# Shaping a two-helix minibinder against a VOC domain-containing protein

The starting design is a 63-residue minibinder that lays two helices across the strands, helices and loops of its target, a VOC domain-containing protein.

Target sequence: MSRVQLALNVADLEGSVAFYAKLFGTEPAKRRPGYANFAITEPPLKLVLIEGEPGQDTRLDHLGVEVTTTDQVTAATERLREAGLATFEENDTSCCYALQDKVWVHGPGREPWEVYVVKAEADALGKGPAPAEGCCAEDQPTRKW

Starting binder sequence: VDFEAFFERNMRQIRRLLRQLERALRRLRQQGGSGRRQVQQEIIQLLRRIVRRLRAIFQFIAQ

In silico complex, binder last:
């Protein structure tokens, strides 16, 4: 089933994991160096935590929806383009310790928004041809060209 | 045509909620006792509202 995603960039990953585990009464569904996520049932949410810089405030990393098939990613891409939004596609990309197909758009405040499918688990944080903004990249977004 | 306006409207609300979430998370570091529990409940409600908006956007995309 599809689920909405909120990804936060946090200064203290371990402390944040402990806090959200206590707040929602559940352990992380995935925990890797620099990354964790929760499958929260109430509200229904994939909560992603990405380690950022020490001392920073918590901030938005990205938003999105996880879908179950590549066809859903393709359909979303077409719908977003028909609506006039600029899209950026990444297929067979490793992101957040997973092989994914995805499309990115940006909200009016430059909020990165993705529709993606997880195709397999991966052993690395991320190695796509270019770091996706708001994906598990360790540092600032680079230009995508 | 209407999707772009719908998307922008919902994303503006999500941004407002995210700012409130960021402030609540900052306050949580400073609170103890019953004040901490109140802030935790506030965080849960903000997340519910954000989820509601994200779902509305996705339902529009999926149509």

All structures here are computed, and each effect on binding is a model's estimate rather than a measurement.

On the binder's first helix, F3, F7 and M11 cover a patch that includes target L80, L85, P108 and W113. On the second, L47, V51, L54 and F58 follow a nonpolar stretch from target F24 past V4 to V65. Binder R15, R26 and R48 form salt bridges with target E111, D57 and E42, respectively. Every replacement below is in the binder, and each variant is made from the running best and compared with it.

1. Binder L47, on the second helix, rests against target F24. What happens with L47I, which moves the side chain's branch closer to the backbone? The replacement is expected to enhance affinity, and this variant becomes the running best. I47 still meets target F24, while binder R26 gains packing against target D57. Isoleucine may fit this nonpolar spot more snugly, although the contacts alone do not show why.

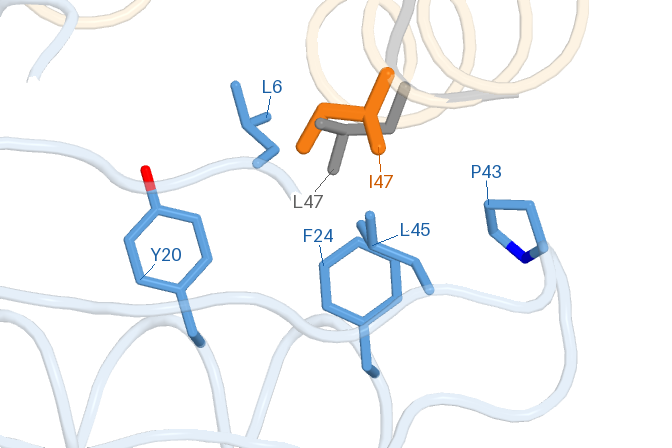
L47I with target L6, Y20, F24, P43 and L45, showing the old side chain in gray, the new one in orange and target residues in blue. In every panel, a dashed line is a polar contact in that particular model; a bond that most other predictions lack is treated as absent in the text.

2. Further along that helix, L54 touches target V4, L63 and W113, and F58 touches target S2, V65 and V67. How does L54Y+F58P fare? The predicted effect is strongly negative, so the running best stands. The binder cannot be placed reliably, leaving no new contacts to read. Proline may disrupt the helix, and tyrosine may crowd a leucine-sized space, but their effects cannot be separated.

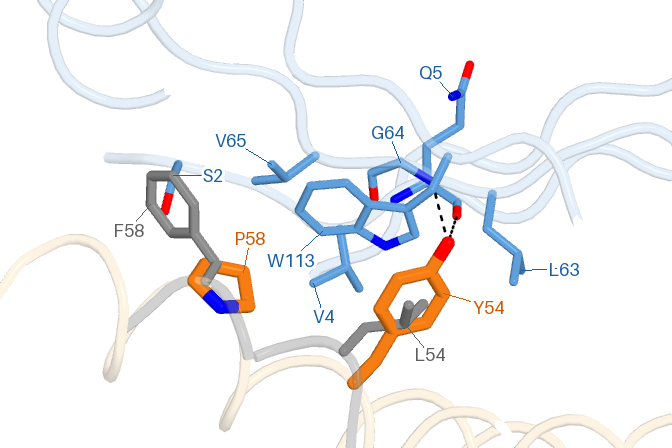
L54Y+F58P with target S2, V4, L63, V65 and W113.

3. On the first helix, M11 lies among target L63, G107, P108, E111 and W113, and R15 now leans on target G109. What does M11Y+R15H do? It is expected to reduce affinity sharply and is dropped. Y11 hydrogen-bonds to the backbone of target E111 but loses target L63, and H15 also hydrogen-bonds to E111. Perhaps these polar bonds cannot repay the lost fit of a flexible methionine, though losing the arginine could matter too.

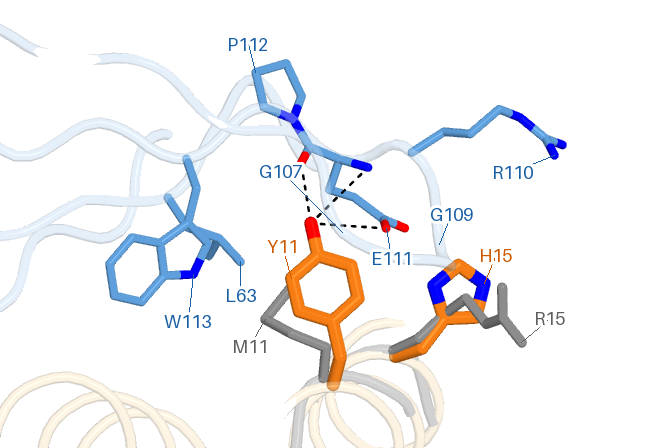
M11Y+R15H with target L63, G107, G109, E111 and W113.

4. Binder E4 only grazes target A83 and L85, whereas M11 is well surrounded between target L63 and P108. What follows from E4R+M11S? Predicted affinity hardly moves, and neither replacement is kept. R4 contacts target L85 and hydrogen-bonds to the backbone of G84, while S11 retains only target P108. Binder I14 now reaches target L63, and F7 reaches target H106. These gains may offset the smaller side chain and some lost packing on the second helix.

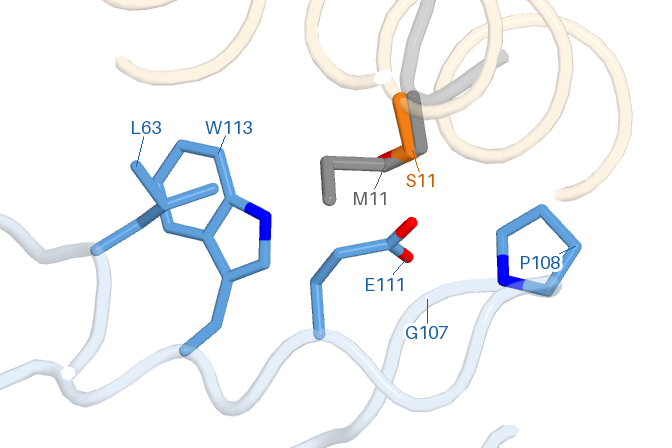
M11S with target L63, G107, P108, E111 and W113.

5. Binder R29 forms a salt bridge with target D57, and I47 sits against target F24. What if charged and nonpolar trade places, as in R29V+I47R? A large loss of affinity is predicted, and the variant is set aside. No dependable bound arrangement emerges. Putting a charge into the nonpolar surroundings of position 47 is a plausible cause, with the missing salt bridge possibly adding to it.

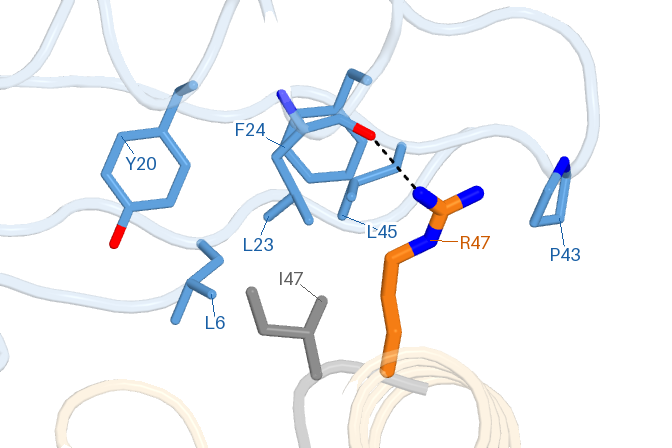
I47R with target L6, Y20, L23, F24 and L45.

6. Binder L54 and R55 both touch target V4, with L54 also reaching target L63 and W113. How do two rings do here, in L54F+R55H? Their predicted effect is strongly negative, and the running best is unchanged. F54 keeps the same partners, while H55 only brushes target V4 and P44. The contacts explain little, but phenylalanine may be too bulky for this site.

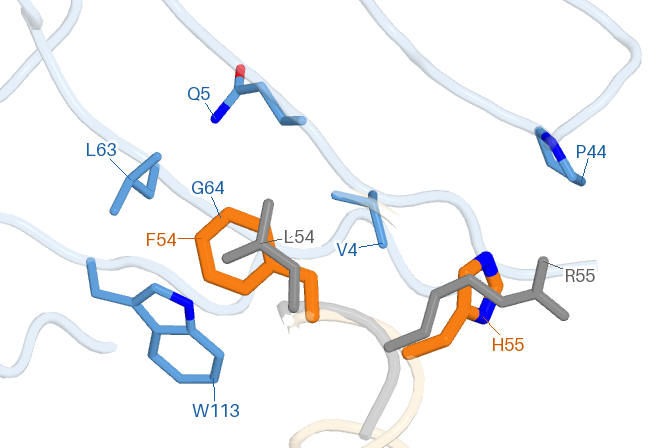
L54F+R55H with target V4, P44, L63 and W113.

7. Binder Q38, early in the second helix, has no lasting contact with the target. Does adding a negative charge through Q38E matter? Affinity is expected to stay about the same, so glutamine remains. E38 finds no steady partner either, which suggests that the charge sits in solvent.

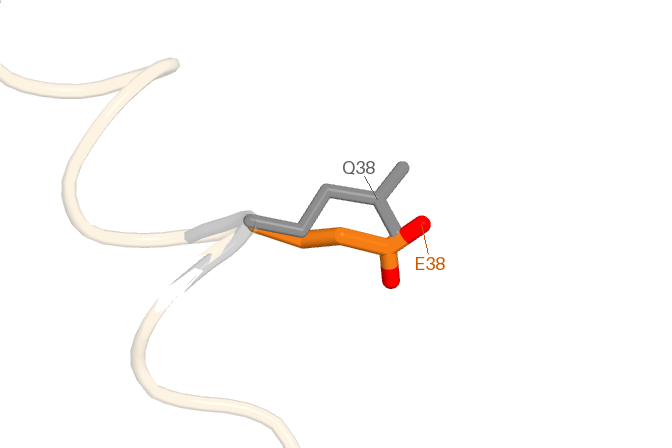
Q38E, with no target residue near enough to draw.

8. Nearby, binder R36 makes glancing contact with target F19. What comes of reversing its charge with R36D? The predicted effect is neutral, and the replacement is not carried forward. D36 has no persistent contact with the target, so the arginine's light touch probably contributes little.

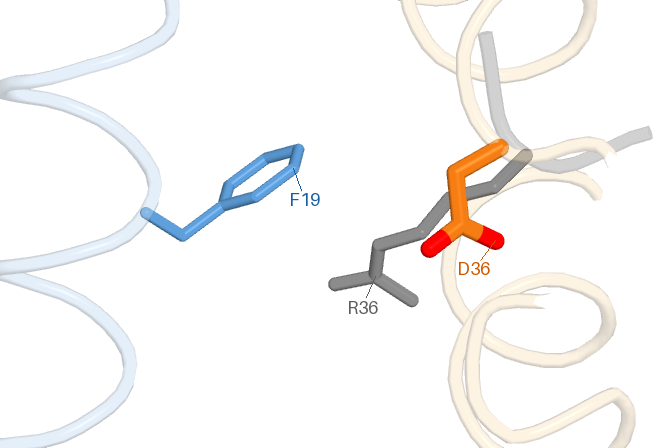
R36D with target F19.

9. Binder V51 sits within the interface against target V4, P43 and L45. What does an acidic side chain do there, in V51E? Modelled affinity is essentially unchanged, and valine stays. E51 keeps those partners and adds target P44, while binder R55 loses target V4. Glutamate's methylene groups may supply the packing while its charged tip reaches water.

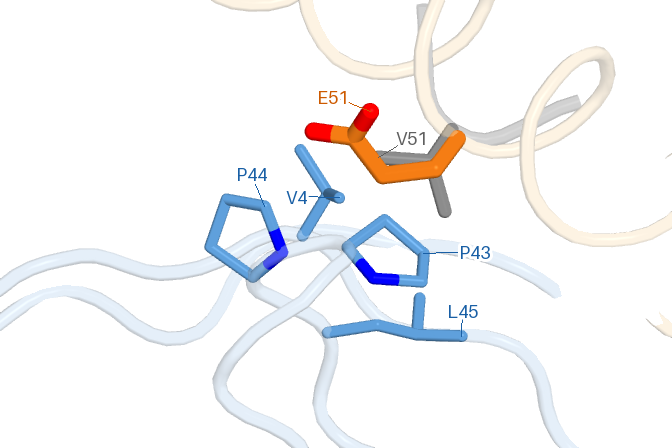
V51E with target V4, P43, P44 and L45.

10. Binder E22 on the first helix skims target T58, and I44 on the second rests on target L23. Which way does E22R+I44L go? Its predicted effect is positive, making it the new running best. R22 lies against target D57, and L44 spans target L23 and F24. Binder I43 gains target F19, although Q40 loses target L23 and V51 loses target V4. Exchanging a negative charge for a positive one beside an aspartate could help, as could the leucine's reach, but neither is tested alone.

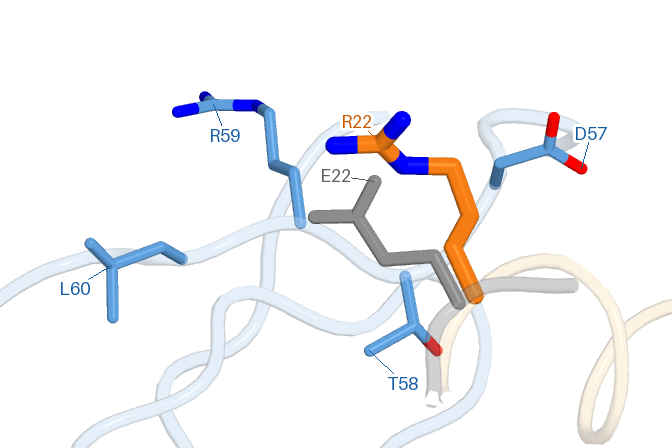
E22R with target D57, T58, R59 and L60.

11. Binder M11 still contacts target L63, G107, P108, E111 and W113, while F60 has no steady partner. What should we expect from M11S+F60A? The pair is predicted to reduce affinity and is discarded. S11 again keeps only target P108, A60 grazes target R79, and binder I61 loses target W113. Since M11S is tolerated alongside E4R, its cost may depend on its companion, or F60 may support the helix end indirectly.

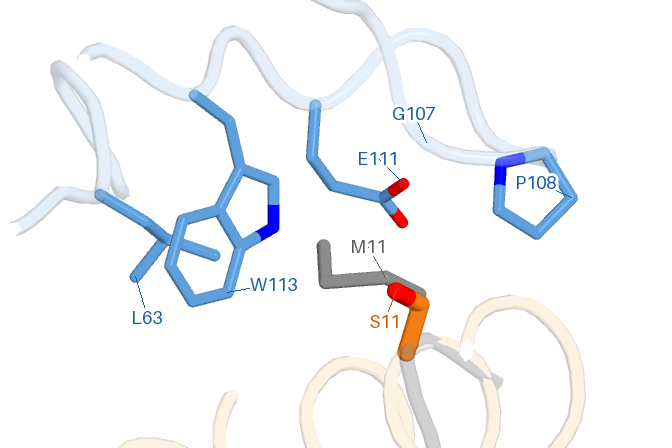
M11S with target L63, G107, P108, E111 and W113.

12. Near the binder's C terminus, I61 touches target A76, L80 and W113 and makes a backbone hydrogen bond to target R79. How does I61D compare? No appreciable change in affinity is predicted, and the running best holds. D61 keeps the hydrogen bond and forms a salt bridge with target R79. That pairing may make up for the nonpolar contacts it gives up.

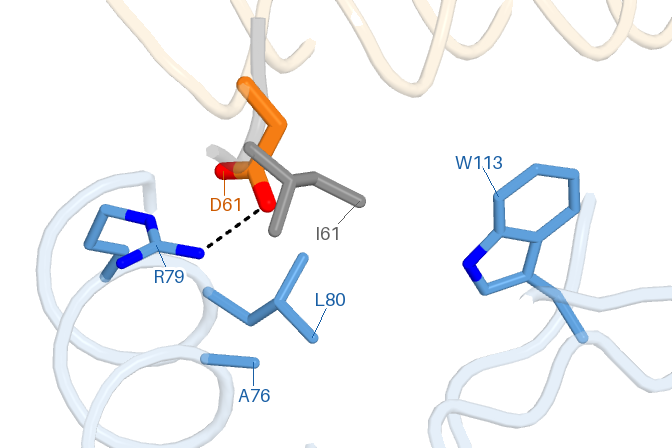
I61D with target A76, R79, L80 and W113.

13. Binder L18 meets target L60, and L54 meets target V4, L63 and W113. What results from L18M+L54F, which keeps both positions nonpolar? Affinity is expected to fall steeply, so both leucines stay. The new side chains keep the old partners, while binder R22 loses target D57 and R15 gains target E111. Every variant with a ring at position 54 has fared much worse, which points to a size or shape limit, though each carries a second replacement.

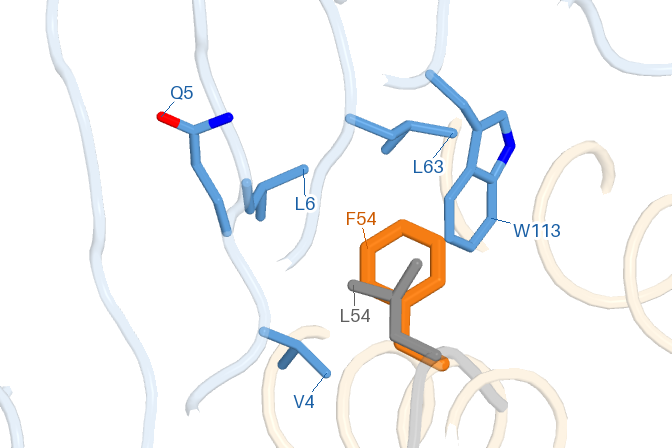
L54F with target V4, Q5, L6, L63 and W113.

14. Binder F7 nestles among target L85, V105, H106, G107 and W113, and R55 touches target V4. Where does F7Y+R55I lead? The predicted effect is negative, and the variant is not retained. Y7 keeps only target L85 and G107, and binder M11 loses target G107 and P108. I55 still touches target V4. The added hydroxyl may push the ring out of its seat, although a cost from R55I cannot be excluded.

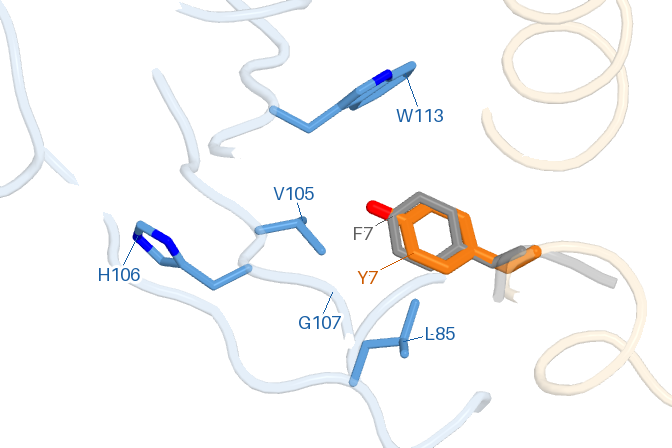
F7Y with target L85, V105, H106, G107 and W113.

15. With binder Q38 lacking a steady partner and R55 against target V4, what does Q38E+R55Q bring? Predicted affinity stays level, and the running best is kept. E38 remains unengaged, and Q55 preserves the contact with target V4. That contact apparently does not require a positive charge.

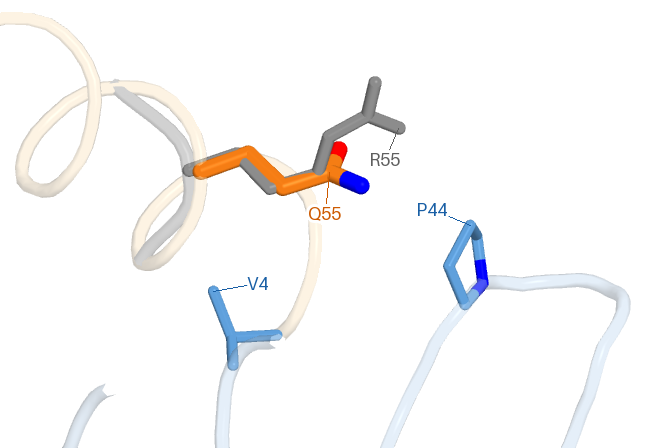
R55Q with target V4 and P44.

16. Binder R29 pairs with target D57, while A62 just reaches target R79. What is the result of R29K+A62M? The computed effect is about neutral, so neither is adopted. K29 loses the salt bridge, and M62 settles against target Q72 and A76. Binder R26 regains packing with target D57, as does V51 with target V4. Gains and losses may cancel, or each may simply be small.

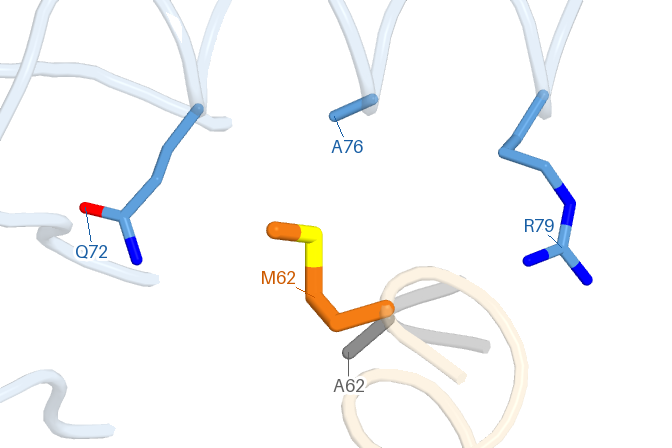
A62M with target Q72, A76 and R79.

17. Binder L28 touches target F19, and I61 contacts target A76, L80 and W113, with its backbone bonded to target R79. How does L28H+I61L turn out? It is expected to enhance affinity and takes over as the running best. H28 stays on target F19, now joined by binder L25. L61 lies against target R79, L80 and W113 without the hydrogen bond. Binder Q40, L54 and F58 lose target F19, W113 and S2, respectively. The helices may be seated more comfortably, but the contacts do not single out either replacement.

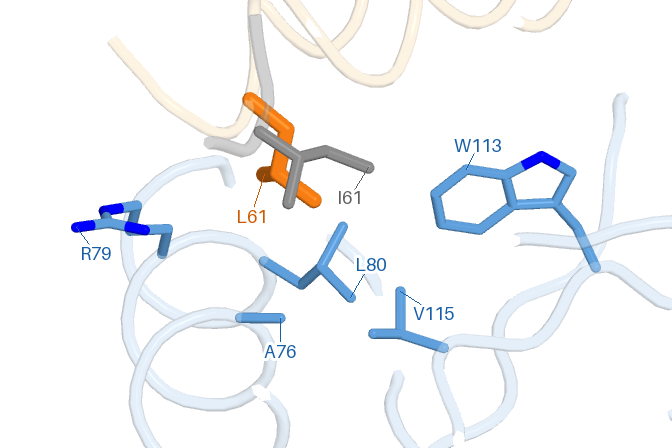
I61L with target A76, R79, L80, W113 and V115.

18. Binder E4 now rests on target L85, and R55 remains on target V4. What does E4R+R55Q do in this setting? Affinity is expected to be much the same, and the pair is left out. R4 contacts target A83 and L85 and hydrogen-bonds to the backbone of G84, while Q55 keeps target V4. The added bond probably lies at an exposed edge, where water competes for it.

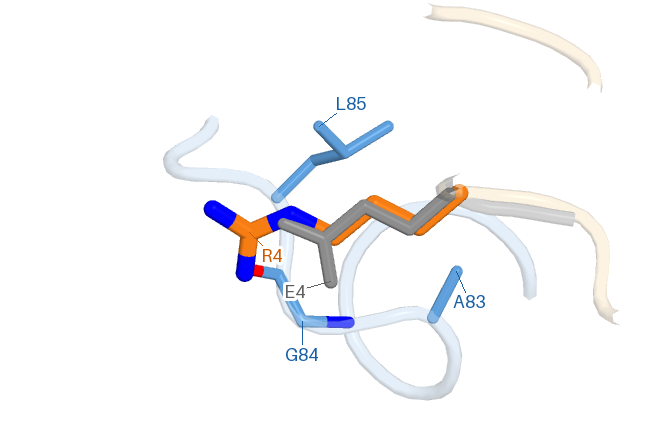
E4R with target A83, G84 and L85.

The best design overall is variant 17, which carries E22R+L28H+I44L+L47I+I61L. Its interface is modelled with confidence, and its predicted affinity is far better than that of the starting design.

Final binder sequence: VDFEAFFERNMRQIRRLLRQLRRALRRHRQQGGSGRRQVQQEILQLIRRIVRRLRAIFQFLAQ

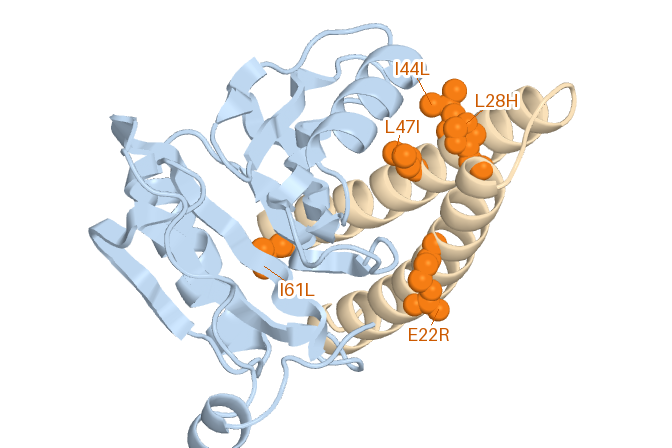
The whole final complex, with the target in pale blue, the binder in pale orange and side chains that differ from the start as orange spheres.

So what does this target want from a binder? The predictions favor a long nonpolar face shared between two helices. On the first, F3, F7 and M11 cover the region around target L85, P108 and W113, and L18 meets target L60. On the second, they favor leucine at 44 and isoleucine at 47 against target F24, leucine at 54 against target V4 and L63, F58 against target V65 and V67, and leucine at 61 by target L80 and W113. Around this face, the favored design places R22, R26 and R29 near target D57, R48 by target E42, and H28 on target F19. Several of these preferences rest on paired replacements or on contacts alone.

The predictions tolerate an acidic side chain at binder positions 36, 38, 51 or 61, and glutamine at 55. They disfavor variants with an aromatic ring at 54, tyrosine at 7 or 11, arginine at 47 or proline at 58, each seen only alongside another replacement. Overall, they favor modest reshaping of aliphatic side chains over added bulk in the middle of the interface.